# Nanobody substitutions against a helix-turn-helix domain

The site posed a problem of mixed chemistry: acidic and basic side chains lay close together on a helix, beside small residues and a polar loop. Covering such a surface displaces water from groups that may then need new partners. The target was a helix-turn-helix domain-containing protein from Alphaproteobacteria, and the binder was a nanobody. All structures and binding effects were computed, not measured.

Target sequence: MIEEIRIAGSRSPTRIDQMVGEKIRELRTAQNFTLSELGQELGISHQQLQKYETGTNRLSAGMLASVARVLRVPISELFQDAEAGTPDKRDPVTEARARCHTLVDRTNSVGKLETMAKVLRALSTD

Starting nanobody: EVQLVESGGGVVQPGGSLRLSCVASRIDVRLIAIAWYRQTPGNQRDWLATINTKGRLYYADSVKGRFTVSRDNAKNTVYLQMNSLRPEDTALYYCRDLDYDYWGQGTLVTVSS

Here is the predicted structure of the unmutated complex.
């Protein structure tokens, strides 16, 4: 059993909801989907999709997964700020860490991942 | 209700250039994604290029390097600059609103030798 302390007031769209919606619109138009066409693929009306894209309504986790699948992107890409694609003042450590994560995330072979783990373990040993 | 009107089509010789216009009304052109398509008789409309609301540009491989999309916010207009035109570019050209799925009526481009 879980003692529940509810935080009231989470019904309004957050800035993250707006950022996700804007990213969905960017990806949809880059792939030449109209609202009606993507809505049909998602099983929702174009009006509901528009509300998601403007951040008027929040997307459920299930809807986020469906969007990522239809648009053929990793679900994490939906949380990337479209305007944050200009990383000119980034901390070098943060940049390097992101590159490492990308390499691991794109690897789909157990054998390769195990080898990566051995190399990373060797490098991180003092 | 979004309305789109294309213009600028005409007859041009191979190697020539034309600039097509897509004038939007009843919405700010910055708030919608506009795509250009073309259609030859008996065929489906082929996608050519898109400008999204952030001004990012996307091109089909068949026209990349020859066609350029731009937007003039003051005139509420999206342009398709077509260079190095070939006879196979002869078609009815359309702009399309990817948010509300409106089409213009089209403007005819003829490239004749």
């Amino acid at each position: 059993m879980i003692e529940e302390i509810r935080i009231a007031g989470s019904r309004s769209p957050t800035r993250i909801d707006q950022m996700v919606g804007e990213k969905i619109r960017e990806l949809r138009t880059a792939q030449n989907f109209t609202l009606s066409e993507l809505g049909q693929e998602l099983g929702i009306s174009h009006q509901q999709l528009q509300k998601y894209e403007t951040g008027t309504n929040r997307l459920s986790a299930g809807m986020l997964a469906s969007v990522a699948r239809v648009l053929r992107v990793p679900i994490s890409e939906l949380f990337q700020d479209a305007e944050a694609g200009t990383p000119d003042k980034r901390d070098p450590v943060t940049e390097a860490r992101a590159r490492c994560h990308t390499l691991v995330d794109r690897t789909n072979s157990v054998g390769k991942l195990e080898t990566m783990a051995k190399v990373l373990r060797a490098l991180s040993t003092d | 209700e979004v309305q789109l009107v294309e213009s600028g089509g005409g007859v041009v010789q191979p190697g020539g250039s034309l600039r097509l216009s897509c004038v939007a009304s009843r919405i700010d052109v910055r708030l919608i994604a506009i795509a250009w398509y073309r259609q030859t008789p008996g065929n489906q409309r082929d996608w050519l290029a898109t400008i999204n609301t952030k001004g990012r540009l996307y091109y089909a491989d068949s026209v990349k390097g020859r066609f350029t999309v731009s937007r003039d916010n003051a005139k509420n207009t999206v342009y398709l600059q077509m260079n190095s035109l070939r006879p196979e570019d002869t078609a009815l050209y359309y702009c399309r609103d990817l948010d509300y799925d409106y089409w213009g009526q089209g403007t005819l481009v003829t490239v004749s030798s």

Numbering is sequential along each chain, not by an antibody scheme. In the starting model, the binder's CDR1 and CDR2 lay along the target helix from Glu22 to Ala30, while CDR3 reached the target's Arg25, Arg28 and the loop around Asn32. Each step was built on the baseline, the best design up to then.

## Step 1: A33P/Y58S/L98S

Binding of the A33P/Y58S/L98S variant was predicted to be weaker than the baseline's. The binder's Ala33 and Leu98 had rested against target Thr29, and its Tyr58 against target Ala30. The variant could not be placed reliably. The serines offered less nonpolar surface and proline constrains the backbone, so any of the three could have contributed.

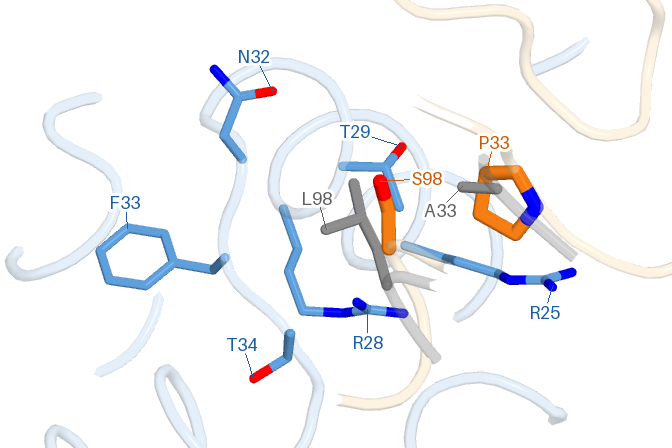
L98S and A33P near target Arg28, Thr29 and Asn32, with old side chains gray, new ones orange and target residues blue. These views use one predicted model apiece and draw its polar contacts as dashes; only those that persist from model to model count as bonds in the text.

## Step 2: I32V/Y58L/D99K

With I32V/Y58L/D99K, the predicted interaction suffered, and no dependable binding mode emerged. The binder's Ile32 had only grazed target Arg25, and Tyr58 had covered target Ala30. Its Asp99, however, had formed salt bridges with target Arg25 and Arg28. Lysine would face those arginines with a like charge, making it the likeliest culprit.

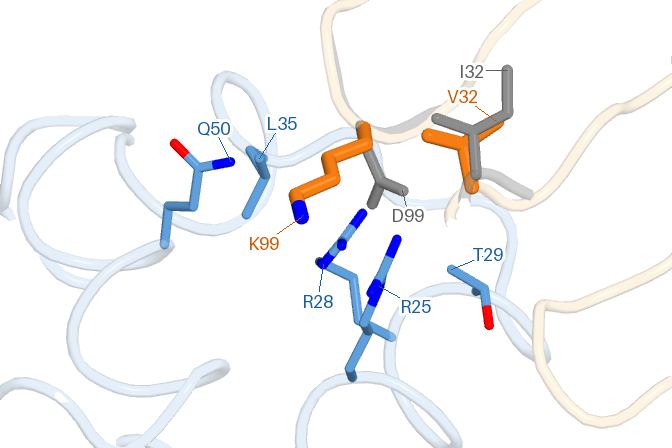
D99K and I32V near target Arg25 and Arg28, with the variant laid onto the baseline pose.

## Step 3: N52D/R56K/D99S

Carrying N52D/R56K/D99S, the binder was impaired in predicted binding. Its position on the target was uncertain. Serine removed the charge that had paired with the target arginines, while binder Asp52 put an acid near target Glu26. R56K kept a positive charge where the arginine had bridged to that glutamate.

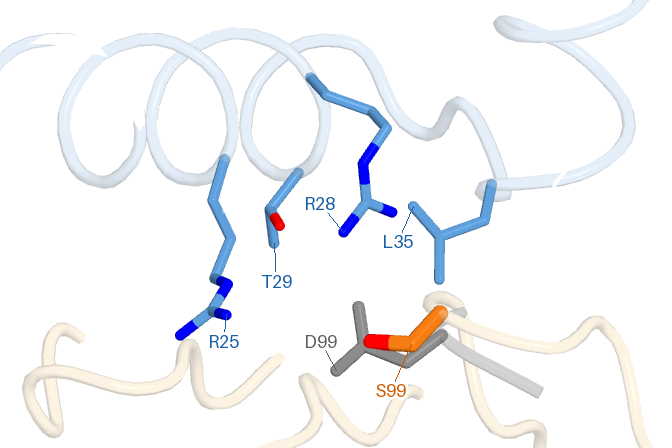
D99S near target Arg25, Arg28 and Leu35.

## Step 4: L31N/I32V/T53W

The L31N/I32V/T53W variant far outperformed the baseline in predicted binding. The binder's Thr53 had scarcely reached target Arg25, whereas Trp53 lay across target Arg25, Glu26 and Thr29. A broad indole ring can cover the hydrocarbon stems of charged residues while leaving their tips solvated, which probably explained much of the gain.

Binder Lys54 also gained a salt bridge to target Glu26. Binder Asn31 kept the backbone hydrogen bond to target Arg25, and Val32 stayed peripheral. All three substitutions were carried forward.

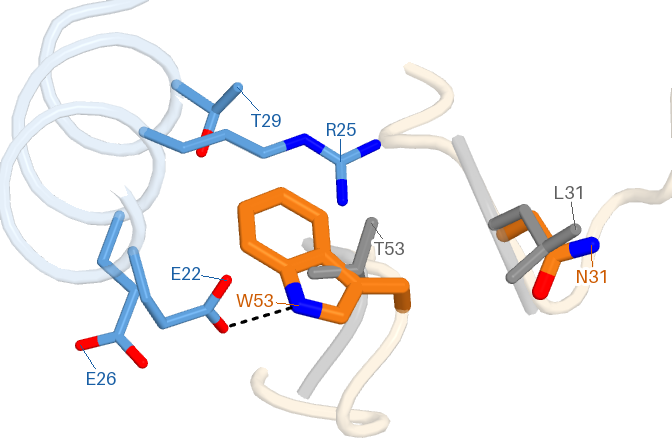
T53W and L31N beside target Glu22, Arg25, Glu26 and Thr29.

## Step 5: L98V/D101T

The L98V/D101T variant was predicted to bind more strongly than the baseline. Binder Val98 still nestled against target Thr29 and Asn32 but gave up the leucine's backbone hydrogen bonds to target Arg28 and Leu35. Binder Asp99 took over the backbone pairing with Leu35, and framework Tyr37 gained a hydrogen bond to target Asn32.

Binder Thr101 stayed against target Thr34 without placing a negative charge near target Glu37. These changes apparently outweighed the loss of binder Arg96's salt bridge to target Glu37, Tyr100's hydrogen bond to target Gln50 and Trp53's contact with target Thr29. Both substitutions were kept.

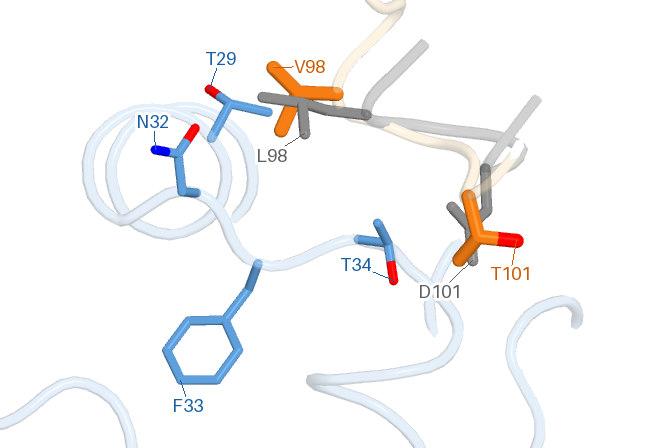
L98V and D101T beside target Thr29, Asn32, Phe33 and Thr34.

## Step 6: W53H/V98L

The modelled interaction suffered greatly with W53H/V98L. Binder His53 preserved a hydrogen bond that the tryptophan now made to target Glu22, but the smaller ring no longer covered target Glu26. Binder Leu98 reclaimed its old backbone bonds, while Asp99 lost its pairing with target Leu35. The return of binder Arg96's salt bridge to target Glu37 evidently did not compensate.

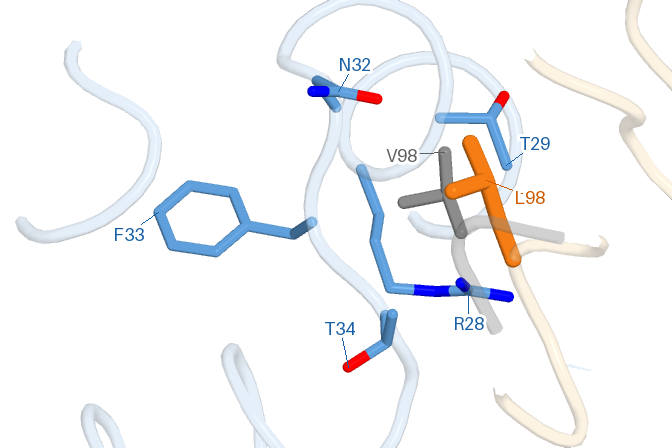
V98L beside target Arg28, Thr29 and Asn32.

## Step 7: N52R/V98I/D99Q

Carrying N52R/V98I/D99Q, the binder was severely impaired in predicted binding. No credible pose remained to inspect. Neutral glutamine could not reproduce binder Asp99's salt bridges, a plausible cause. The added bulk at binder position 52, near target Glu26, and at 98, against target Thr29, could also have mattered.

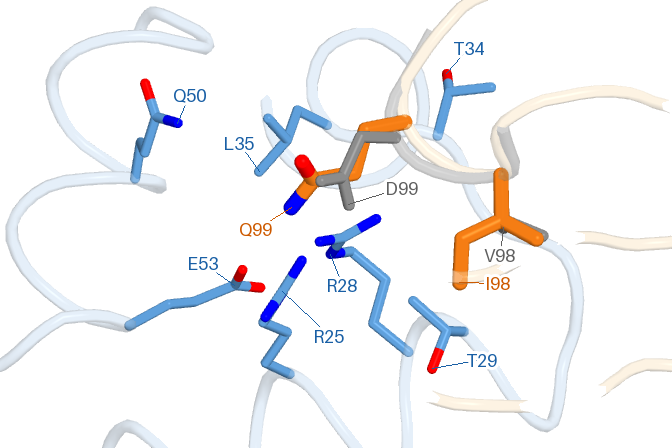
D99Q and V98I near target Arg25, Arg28 and Thr29, with the variant overlaid on the baseline pose.

## Step 8: D99N/Y100Q

The D99N/Y100Q variant fell far short of the baseline in predicted binding. It, too, lacked a trustworthy pose. The binder's Tyr100 had only brushed target Thr34, Leu35 and Gln50, and asparagine nearly matches aspartate in shape. This suggested that the charge at binder position 99 mattered, although Y100Q could not be excluded.

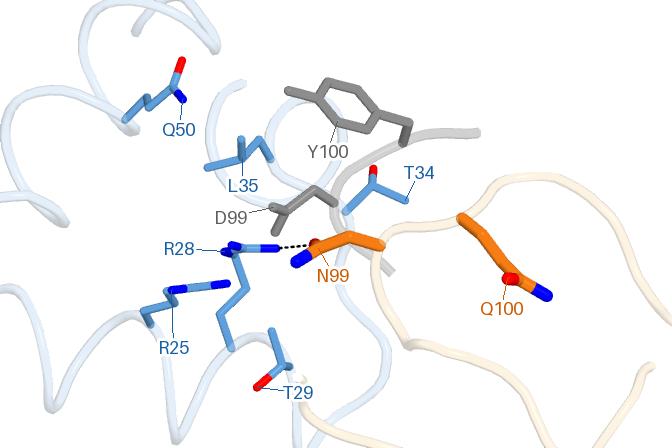
D99N and Y100Q near target Arg25, Arg28, Leu35 and Gln50.

## Step 9: T50L/R56K/Y58I

Predicted binding of the T50L/R56K/Y58I variant was stronger than the baseline's. Binder Thr50 had by now only a glancing contact with target Thr29 and Asn32, whereas Leu50 settled against Thr29. Binder Ile58 took over the tyrosine's contact with target Ala30. Aliphatic side chains plausibly suited these small, methyl-bearing residues.

The gain came even though binder Lys56 did not keep the arginine's salt bridge to target Glu26, and Lys54 lost its bridge to target Glu22. All three substitutions entered the baseline.

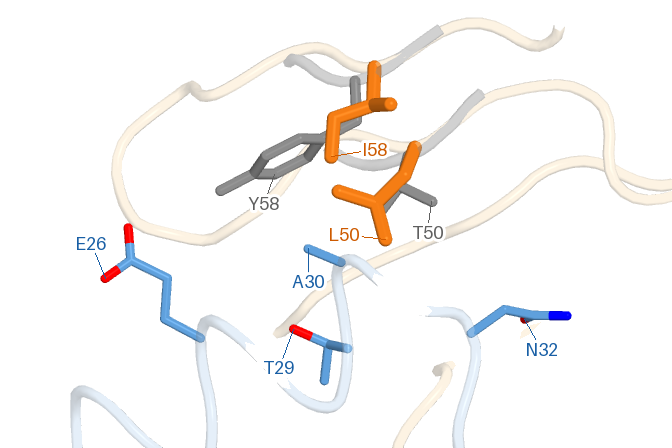
T50L and Y58I beside target Thr29, Ala30 and Asn32.

## Step 10: N31I/N52S/I58Y

With N31I/N52S/I58Y, the computed interaction suffered badly. Binder Ile31 retained the backbone bond to target Arg25, and Ser52 lost the asparagine's faint contact with target Glu26. Binder Tyr58 still covered target Ala30 and added a hydrogen bond to Glu26.

However, binder Trp53 lost its hold on target Glu22 and Glu26, and Lys54 switched its salt bridge from Glu26 to Glu22. The disturbance of these unchanged residues may have been the real cost.

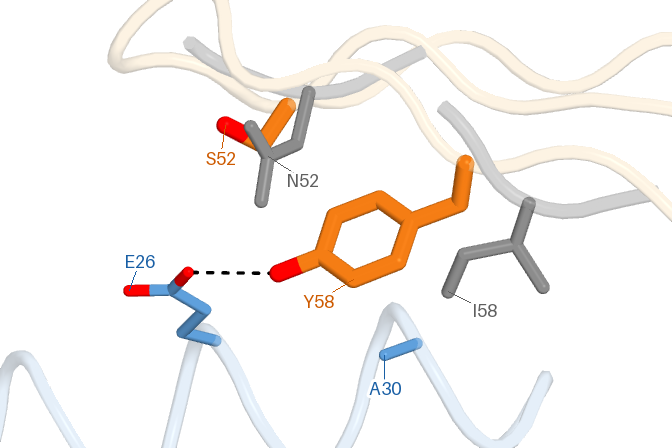
I58Y and N52S near target Glu26 and Ala30.

## Step 11: W53Q/K56V

Carrying W53Q/K56V, the binder was heavily impaired in predicted binding. Its Gln53 merely skimmed target Arg25, and Val56 lost the lysine's marginal contact with target Glu26. The pose shifted, taking binder Tyr37 and Trp47 off target Asn32 and Leu50 off target Thr29. The tryptophan may therefore have helped to seat the whole nanobody.

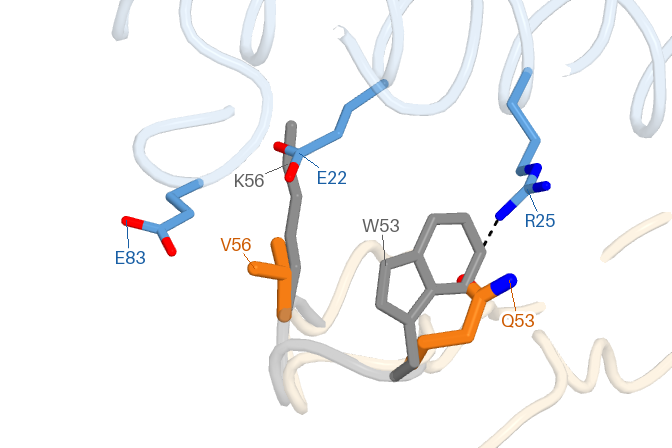
W53Q and K56V near target Glu22, Arg25 and Glu83, with the old binder laid onto the new pose.

## Step 12: L50Q/W53D/T101L

The L50Q/W53D/T101L variant underperformed the baseline by a wide predicted margin, and its placement was unresolved. Binder Asp53 replaced the indole with an acid where it would face target Glu22 and Glu26, probably a poor match. Binder Gln50 also brought a polar group to the contact with target Thr29, and Leu101 added bulk at the contact with target Thr34.

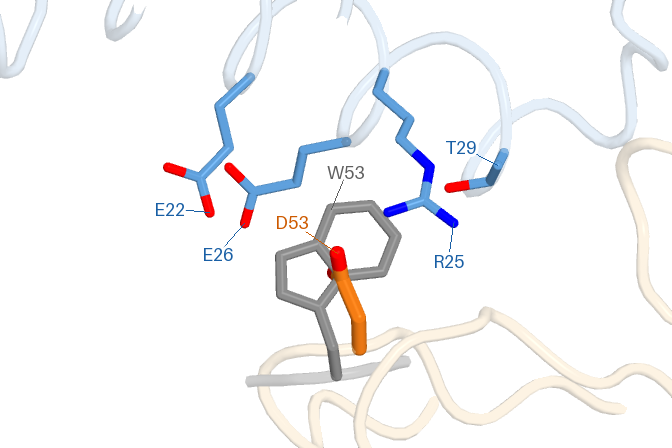
W53D near target Glu22, Arg25 and Glu26, with the variant superposed on the baseline pose.

## Step 13: L50V/I58V/D99I

Binding of the L50V/I58V/D99I variant was predicted to be much weaker than the baseline's. The model gave no clear arrangement. The valines shortened the binder side chains that had reached target Thr29 and Ala30, and isoleucine offered the target arginines no charged partner.

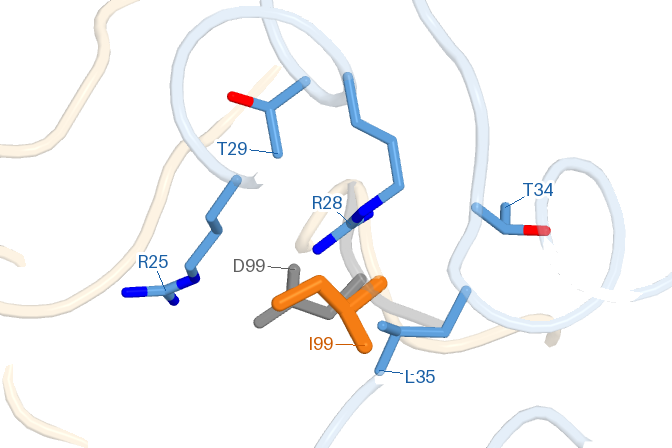
D99I near target Arg25, Arg28 and Leu35, with the variant set onto the baseline pose.

## Step 14: D99I/Y100W

The predicted interaction suffered sharply with D99I/Y100W, again without a reliable pose. Binder positions 50 and 58 were intact this time, which strengthened the case against D99I. Tryptophan, though, also removed the hydroxyl of binder Tyr100, a residue that hydrogen-bonded to target Gln50 in this baseline.

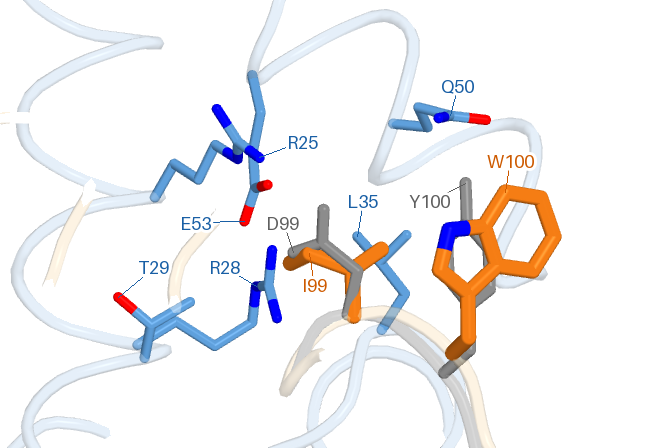
D99I and Y100W near target Arg25, Arg28 and Gln50, with the variant laid over the baseline pose.

## Step 15: L50T/T101D

Carrying L50T/T101D, which restored two starting residues, the binder was impaired in predicted binding. Its Thr50 hardly reached target Thr29, while Asp101 still lay against target Thr34. Binder Tyr37 lost contact with target Asn32, although Arg96 gained a hydrogen bond to that residue's backbone. Looser packing around Thr29 and Asn32 was a plausible explanation.

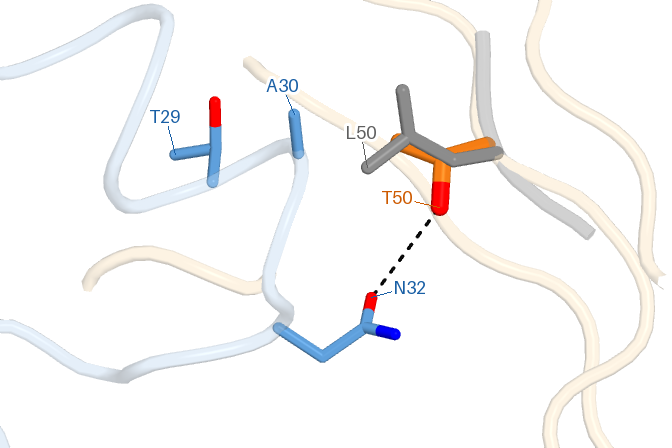
L50T beside target Thr29, Ala30 and Asn32.

## Step 16: L50S/K54H/D99E

The L50S/K54H/D99E variant greatly underperformed the baseline in predicted binding. Binder Glu99 kept the salt bridges to target Arg25 and Arg28 but lost the packing and backbone pairing with target Leu35, suggesting that length mattered as well as charge.

Binder Ser50 left target Thr29, and Tyr37 again lost target Asn32. Binder His54 traded the salt bridge to target Glu26 for a hydrogen bond to target Glu22. Binder Trp53 regained contact with target Thr29, apparently too little to offset these losses.

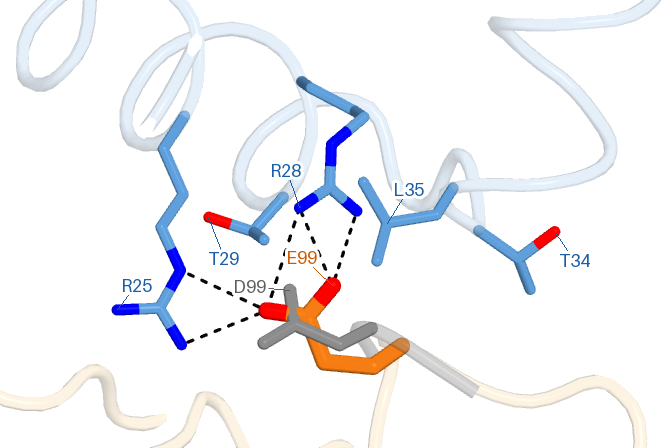
D99E beside target Arg25, Arg28 and Leu35.

## The final design

The best design came from step 9 and carried L31N/I32V/T50L/T53W/R56K/Y58I/L98V/D101T. It was predicted to bind far better than the start, with a confidently modelled interface.

Final nanobody: EVQLVESGGGVVQPGGSLRLSCVASRIDVRNVAIAWYRQTPGNQRDWLALINWKGKLIYADSVKGRFTVSRDNAKNTVYLQMNSLRPEDTALYYCRDVDYTYWGQGTLVTVSS

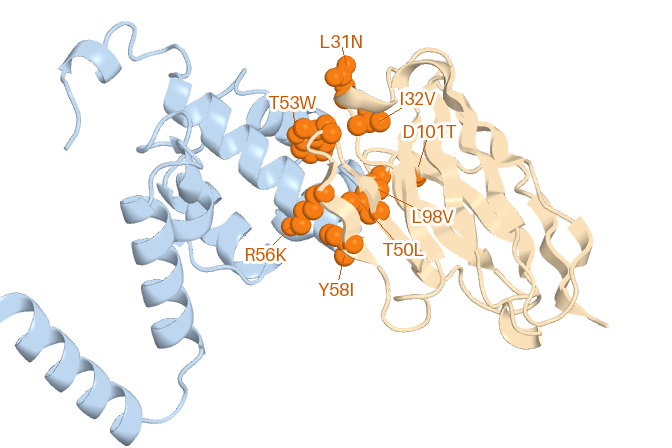
The final complex, with the target pale blue, the binder pale orange and the side chains that differ from the start as orange spheres.

## What the predictions favored

Substitutions always came in groups, so these preferences were inferred. The most consistent was aspartate at binder position 99, pairing with target Arg25 and Arg28 and lying against target Leu35. Every variant that replaced it fared worse, despite its nearness to the like charge of target Glu53. Tryptophan at binder position 53 was favored for covering target Arg25 and Glu26 and hydrogen-bonding to target Glu22, with Lys54 alongside to bridge to Glu26.

Around target Thr29 and Ala30, the predictions favored closely fitted aliphatic residues: binder Ala33, Leu50, Ile58 and Val98. Binder Tyr37 and Trp47 held target Asn32, Thr101 met target Thr34, and Tyr100 bonded to target Gln50. Binder position 31 bonded through its backbone with every side chain tried.

The predictions argued against a neutral, positive or longer side chain at binder position 99, a smaller or acidic one at 53, and a shorter or polar one at 50. Salt bridges outside the arginine pair appeared more negotiable, since some were lost as predicted binding improved.